Researcher: The target is a Regulator of ribonuclease activity B domain-containing protein from Pseudomonadota.

Target sequence: MITKEQLVDMFAQIRDNTDWDLDGPMVWGYFFTDVSPEKLRETAPLLEAKGYRVIDVFLADKEEVGDPDLWWLHVEKEEVHTPDSLDARNSELYAFAQERQLGAYDGMDVGPLVE

Starting minibinder: KLVNPYLFYRIRSEELPGKGGLPPVLVTEMVMQGLDEERAIITVTIEYTAVQGGELLASAVVILVFPADASEEEIEAAIREARKEFKELVRALQ

Folding the sequences together gives this model.
Amino acid sequence: MITKEQLVDMFAQIRDNTDWDLDGPMVWGYFFTDVSPEKLRETAPLLEAKGYRVIDVFLADKEEVGDPDLWWLHVEKEEVHTPDSLDARNSELYAFAQERQLGAYDGMDVGPLVE
Amino acid sequence: KLVNPYLFYRIRSEELPGKGGLPPVLVTEMVMQGLDEERAIITVTIEYTAVQGGELLASAVVILVFPADASEEEIEAAIREARKEFKELVRALQ
């Protein structure tokens, strides 16, 4: 699981390496995985109801020949986070993935707002 | 217009099975991707850690450099190759 210490480090690196307004709204992406694309597509409206924008459900490129197919659900939300609030969001999304019996909540990304 | 669609930070984690009854290895990948407009390059810095049973097993920093017009697919393929190589190192260290 992603730790709060890793989130603190990520925020520090962003502050050191960008001019982003990290304390304001950003585009936060969240990623779930499962072997069933149908399960991910059924899950997407539940996340839309929670205010996430569904970006895509897509097949991951394999790292090794013979790896099983793995599908991704990519959602986004424009919101404000601190390391504490992102840690709480991660806990929420880990629990959501377990409740929906998805393969995993795989992590998140962040970028500046898009025009 | 987008300011820069390749500027982002990303953290993900994955558990690898432990060898011979050892605990699982938690692999964490942190990616920082940014555009250097003056040099017209995209720099991708990746920090890997692997923790087994609460102990650091391995860590690495990988830096990838692309032309500013590199596709998202090219960049993600290179990150995927770096991840594969780090996971092979982790497996060998167990």
């Amino acid at each position: 699981m992603i730790t709060k210490e890793q989130l603190v480090d990520m925020f520090a690196q962003i502050r050191d390496n960008t001019d982003w307004d990290l304390d304001g709204p950003m585009v936060w992406g969240y990623f779930f995985t499962d072997v069933s694309p149908e399960k991910l597509r059924e899950t997407a409206p539940l996340l839309e109801a929670k205010g996430y924008r569904v970006i895509d459900v897509f097949l991951a490129d394999k790292e090794e020949v013979g790896d099983p197919d793995l599908w991704w659900l990519h959602v986004e939300k424009e919101e404000v986070h601190t390391p504490d609030s992102l840690d709480a969001r991660n806990s929420e999304l880990y629990a959501f993935a377990q409740e929906r019996q998805l393969g995993a909540y795989d992590g998140m990304d962040v970028g500046p707002l898009v025009e | 217009k987008l300011v820069n669609p390749y500027l982002f930070y990303r953290i993900r984690s994955e558990e690898l099975p432990g060898k011979g009854g050892l605990p699982p290895v938690l692999v964490t990948e942190m990616v920082m991707q940014g555009l250097d407009e003056e040099r017209a390059i995209i720099t991708v810095t990746i920090e890997y850690t692997a923790v087994q049973g609460g102990e650091l097993l391995a860590s690495a920093v990988v830096i990838l450099v692309f032309p500013a017009d590199a596709s998202e697919e090219e960049i993600e393929a290179a990150i995927r190759e770096a991840r594969k190589e780090f996971k092979e190192l982790v497996r060998a260290l167990q």

Modeller: Every structure and outcome here is a computational prediction, not a measurement.

Researcher: How does Arg80Val/Lys84Asn in the binder's helix change binding?

Modeller: It leaves predicted binding about as is, so the start remains our baseline. Salt bridges to target Asp61 and Glu64 go, but both new residues touch target Glu63, and Asn84 hydrogen-bonds to Glu64, perhaps compensating.

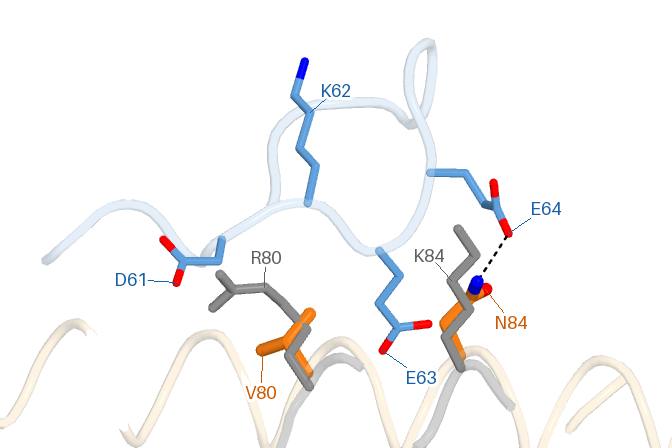
Arg80Val/Lys84Asn near target Asp61, Glu63 and Glu64, with old side chains gray, new ones orange and target residues blue. These views use one predicted model apiece and draw its polar contacts as dashes; some don't hold up in repeat predictions, and the text doesn't count them.

Researcher: Does Leu7Lys/Arg12Lys hurt or help?

Modeller: Neither, as modelled, so it isn't kept. Lys7 only grazes target Trp20, where leucine packed. Lys12 loses the salt bridge to target Asp106 but lies against it, Phe31 and Trp72.

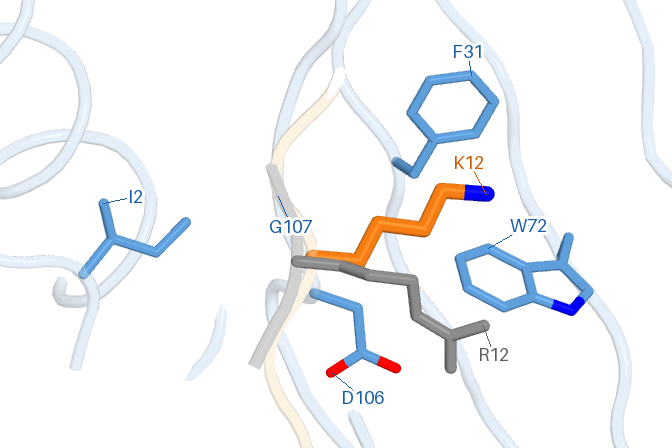
Arg12Lys beside target Phe31, Trp72 and Asp106.

Researcher: Is Lys1Ser/Met32Phe an improvement?

Modeller: Yes, a predicted improvement, and the new baseline. Lys1 hardly met the target, whereas Ser1 hydrogen-bonds to its Glu76. Phe32 extends methionine's contact with target Asn17 to Thr18. Either change could be responsible.

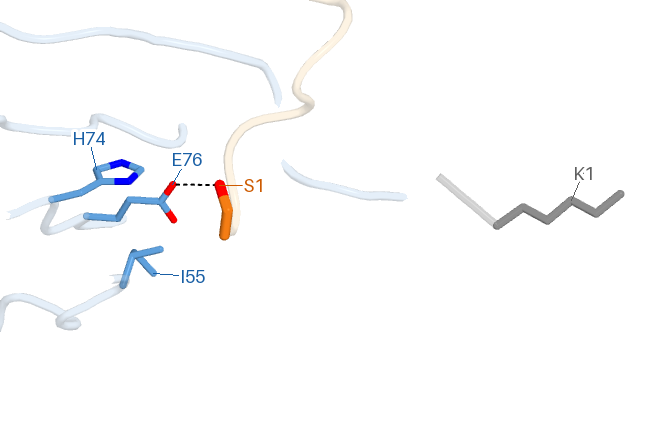
Lys1Ser near target Ile55 and Glu76, with the old binder overlaid on the new pose.

Researcher: Does Ile11Glu, in the first strand, reduce affinity?

Modeller: Yes, predicted affinity falls sharply, so Ile11 stays. It packs against target Ile2 and Met10 and pairs backbones with Met108. Of these, glutamate keeps only Ile2, and the binder shifts. This hydrophobic patch probably resists burying a charge.

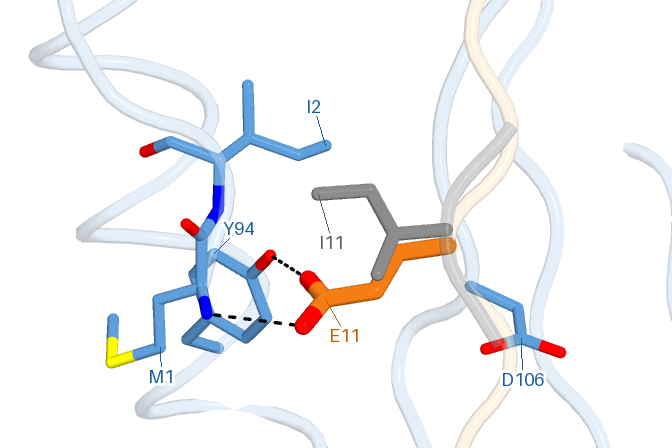
Ile11Glu near target Met1 and Ile2, with the old binder overlaid on the new pose.

Researcher: What does Tyr9Phe/Arg83Lys do to binding?

Modeller: It erodes predicted binding and is dropped. Lacking the hydroxyl, Phe9 loses a hydrogen bond to target Gln13's backbone, along with contact with Trp20. In the helix, Lys83 gives up arginine's salt bridge to target Glu63. Both losses may matter.

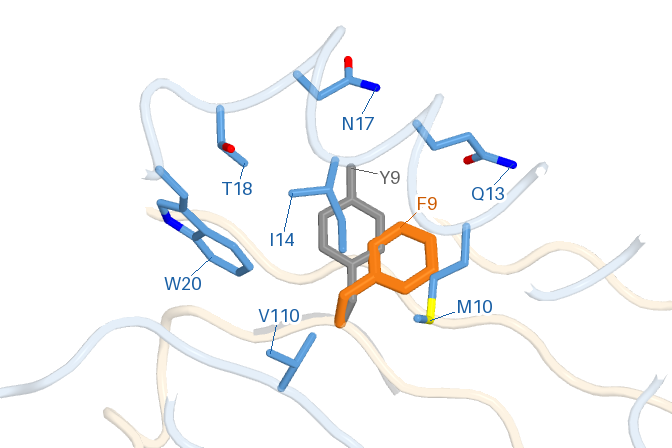
Tyr9Phe among target Met10, Gln13, Ile14 and Trp20.

Researcher: Does Phe8Tyr/Arg91Asn help or hurt?

Modeller: Neither, in the predictions, so the baseline stands. Either ring at position 8 only brushes target Trp20 and Val110, and position 91 makes no lasting contact.

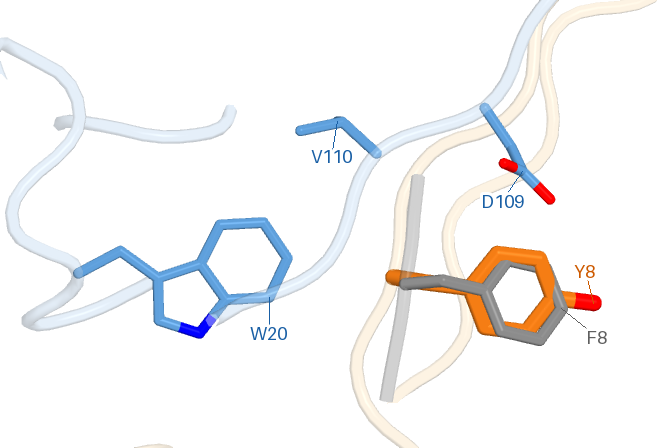
Phe8Tyr near target Trp20 and Val110.

Researcher: Does the Val3Lys/Leu26Phe/Phe32Leu/Arg91Lys mutant improve binding?

Modeller: Yes, computed binding improves, and all four carry forward. In the loop, Lys3 keeps valine's contact with target Val27 and adds salt bridges to Glu76 and Asp109. That charge pairing is the likeliest cause, though not isolated: Phe26 loosens from target Met1, Leu32 loses target Thr18, and position 91 stays unengaged.

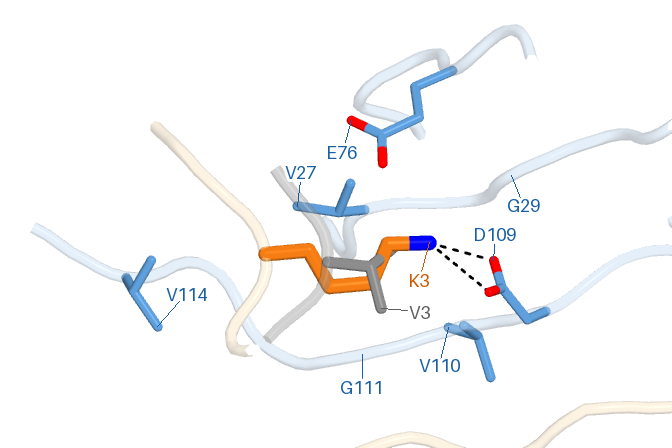
Val3Lys beside target Val27, Glu76 and Asp109.

Researcher: Does Ser1Val/Arg80Glu lower affinity?

Modeller: Yes, modelled affinity drops steeply, so neither is kept. Val1 loses a backbone hydrogen bond to target Arg53, and Glu80 faces target Asp61 with a like charge. Losing that salt bridge was tolerated in the Val80 mutant, so repulsion is a plausible contributor.

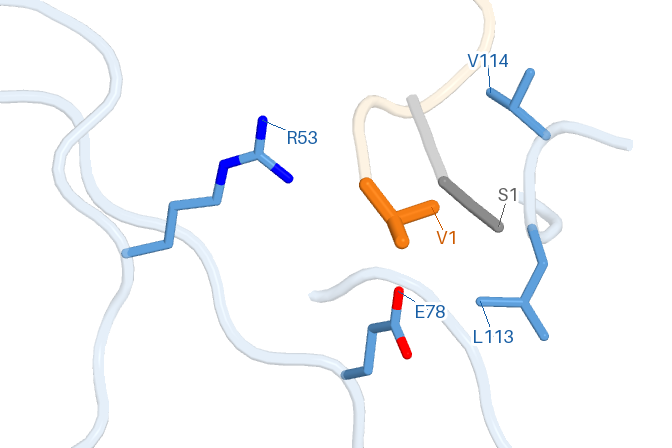
Ser1Val near target Arg53, Glu78 and Val114.

Researcher: How does Arg10Val/Lys87Ala affect binding?

Modeller: It greatly erodes predicted binding, and the baseline holds. Val10 still touches target Asp109, but Ala87 cannot bridge to target Glu63 as lysine did. Removing two positive charges beside acidic residues probably weakens attraction.

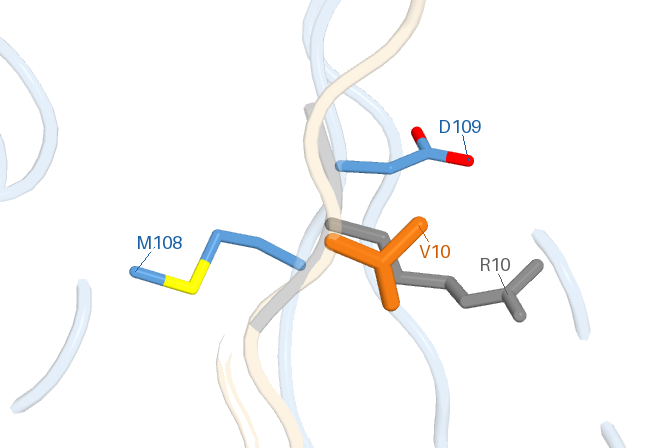
Arg10Val beside target Met108 and Asp109.

Researcher: Is Leu7Glu/Leu32Phe a help or a hindrance?

Modeller: A predicted help, and it becomes the baseline. The restored Phe32 reaches target Thr18 again, while binder Tyr9 gains hydrogen bonds to target Asn17 and the Gln13 backbone. Position 7 skims the target before and after, which points toward the ring without proving it.

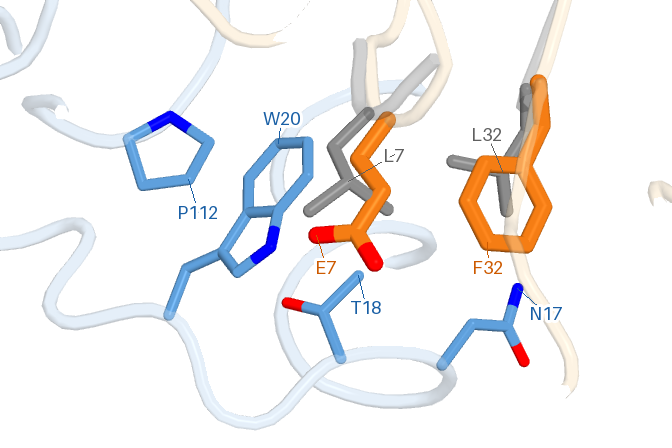
Leu7Glu/Leu32Phe near target Asn17, Thr18, Trp20 and Pro112.

Researcher: Is Arg10Asn/Arg12Ala an improvement?

Modeller: No, a large predicted regression, so both arginines stay. Asn10 still meets target Asp109 and adds a hydrogen bond to Met108's backbone. Ala12, however, loses target Trp72 and the Asp106 salt bridge. Since the Lys12 mutant was tolerated, length or positive charge may matter more than that bridge.

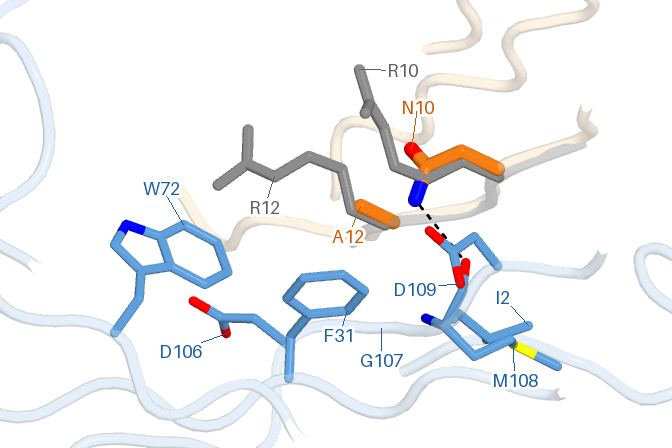
Arg10Asn/Arg12Ala near target Trp72, Asp106, Met108 and Asp109.

Researcher: Does Lys3Leu/Tyr9Ile/Ile11Val/Arg80Lys reduce affinity?

Modeller: Yes, affinity is expected to decrease, and the mutant is set aside. Leu3 forfeits the salt bridges to target Glu76 and Asp109, Ile9 the hydrogen bonds to target Gln13 and Asn17, and Lys80 the bridge to target Asp61. Val11 retains isoleucine's partners, so the polar losses look more suspect.

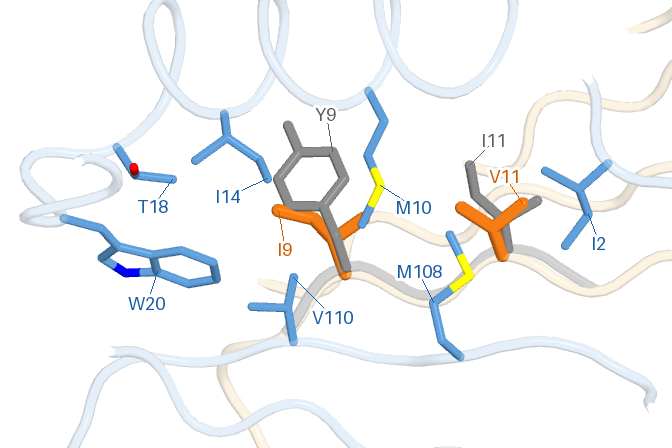
Tyr9Ile/Ile11Val against target Ile2, Met10, Ile14 and Met108.

Researcher: How does Phe8Asp/Glu47Ser change binding?

Modeller: It weakens computed binding and isn't kept. Asp8 puts negative charge near target Asp109. Ser47, in the third strand, removes a like charge near target Asp9 but also a hydrogen bond to Gln13. Binder Tyr9 loses its side-chain hydrogen bonds too.

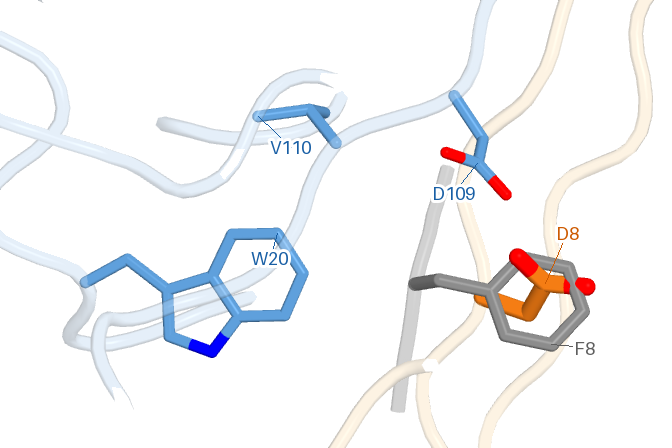
Phe8Asp near target Trp20, Asp109 and Val110.

Researcher: Does Glu7Gln/Phe8Tyr/Arg10Pro/Arg80Met hurt or help?

Modeller: It hurts badly in the predictions, so the baseline stays. Gln7 and Tyr8 gain packing on target Trp20 and Asp109 respectively, but Pro10 nearly loses Asp109, and Met80 cannot form the salt bridge to target Asp61. Proline, lacking a backbone amide hydrogen, may also distort the strand that pairs with the target.

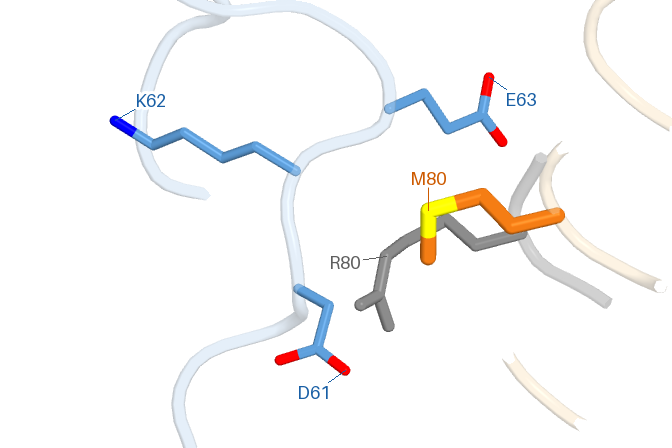
Arg80Met beside target Asp61, Lys62 and Glu63.

Researcher: Does Gly34Leu improve binding?

Modeller: Yes, predicted binding improves, giving a new baseline. Glycine made no steady contact from this second-strand position, whereas leucine rests on target Thr18. Binder Asn4 also gains a backbone hydrogen bond with target Pro112. These gains apparently outweigh binder Tyr9 losing its side-chain hydrogen bonds and its contact with target Trp20.

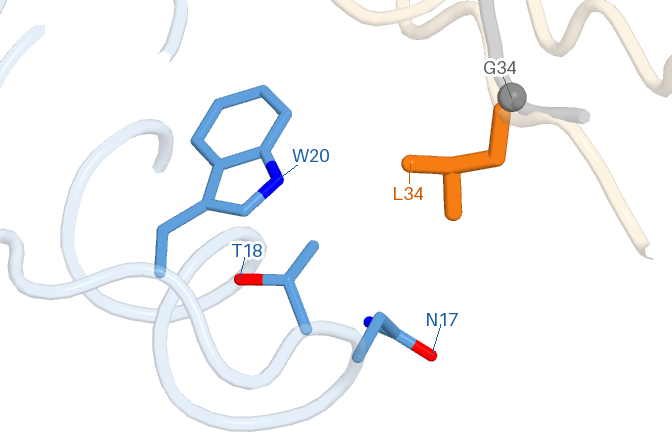
Gly34Leu near target Asn17, Thr18 and Trp20.

Researcher: Does Ser1Arg/Ile11Lys lower affinity?

Modeller: Yes, modelled affinity falls a long way, and both are dropped. Arg1 trades a hydrogen bond to target Glu76 for a salt bridge to Glu78. Lys11 keeps its backbone pairing but loses target Met10, as Glu11 did, suggesting that neither charge suits this patch.

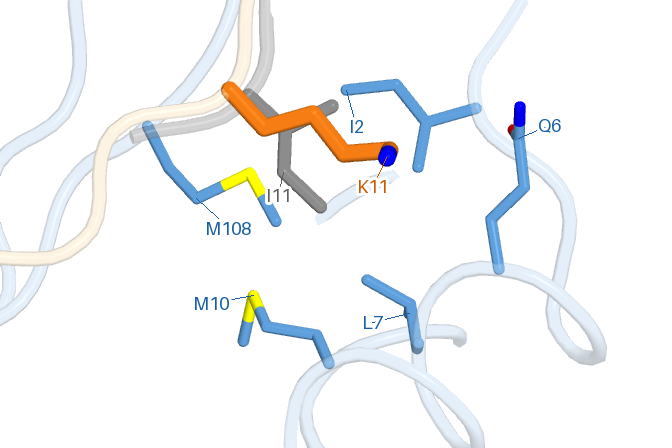
Ile11Lys among target Ile2, Gln6, Met10 and Met108.

Researcher: What does Glu7Leu/Leu34Met do to binding?

Modeller: It severely erodes predicted binding, so the baseline is unchanged. Position 7 still touches target Trp20, while Met34 meets target Asn17 instead of Thr18. Binder Leu2 loses its backbone bond to target Val114, and binder Lys3 its bridge to target Glu76. The contacts at the changed positions don't explain so large a drop.

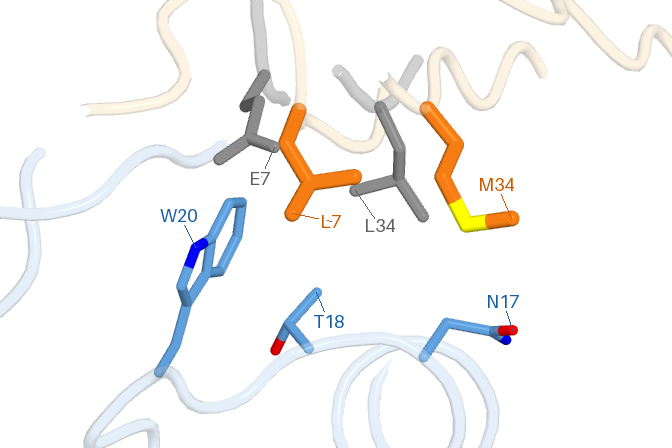
Glu7Leu/Leu34Met near target Asn17, Thr18 and Trp20.

Researcher: Which design is best overall?

Modeller: The Gly34Leu baseline, predicted to bind far better than the start, with a confidently modelled interface. It carries Lys1Ser/Val3Lys/Leu7Glu/Leu26Phe/Met32Phe/Gly34Leu/Arg91Lys.

Final sequence: SLKNPYEFYRIRSEELPGKGGLPPVFVTEMVFQLLDEERAIITVTIEYTAVQGGELLASAVVILVFPADASEEEIEAAIREARKEFKELVKALQ

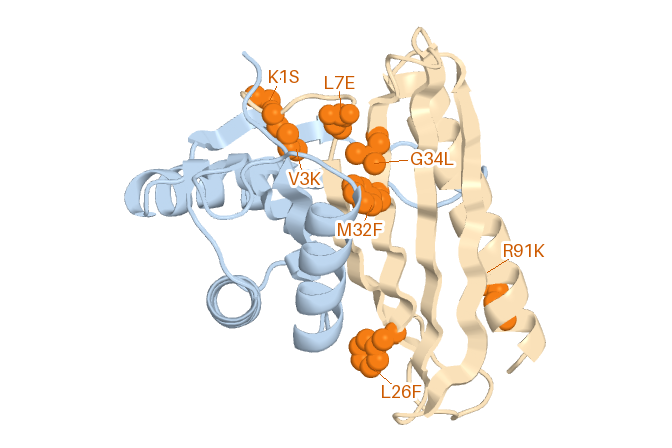
The final complex, with the target pale blue, the binder pale orange and side chains that differ from the start as orange spheres.

Researcher: What does this target want from a binder?

Modeller: The predictions favor a strand that pairs backbones with target Asp106, Met108 and Val110. Along it, they favor hydrophobic Ile11 against target Ile2, Met10 and Met108, and Tyr9 against target Met10 and Ile14. On the neighbouring strand, bulky Phe32 and Leu34 cover the area around target Thr18.

Around that core, they favor long, positive side chains facing acids: binder Lys3 at target Glu76 and Asp109, binder Arg10 and Arg12 at target Asp109 and Asp106, and binder Arg80, Arg83 and Lys87 at target Asp61 and Glu63.

They disfavor charge at binder position 11, acids at 8 or 80, proline in the pairing strand, and stripping positive charge from positions 10, 12 and 87. Only Ile11Glu and Gly34Leu appear alone, so the other preferences are inferred from combined changes.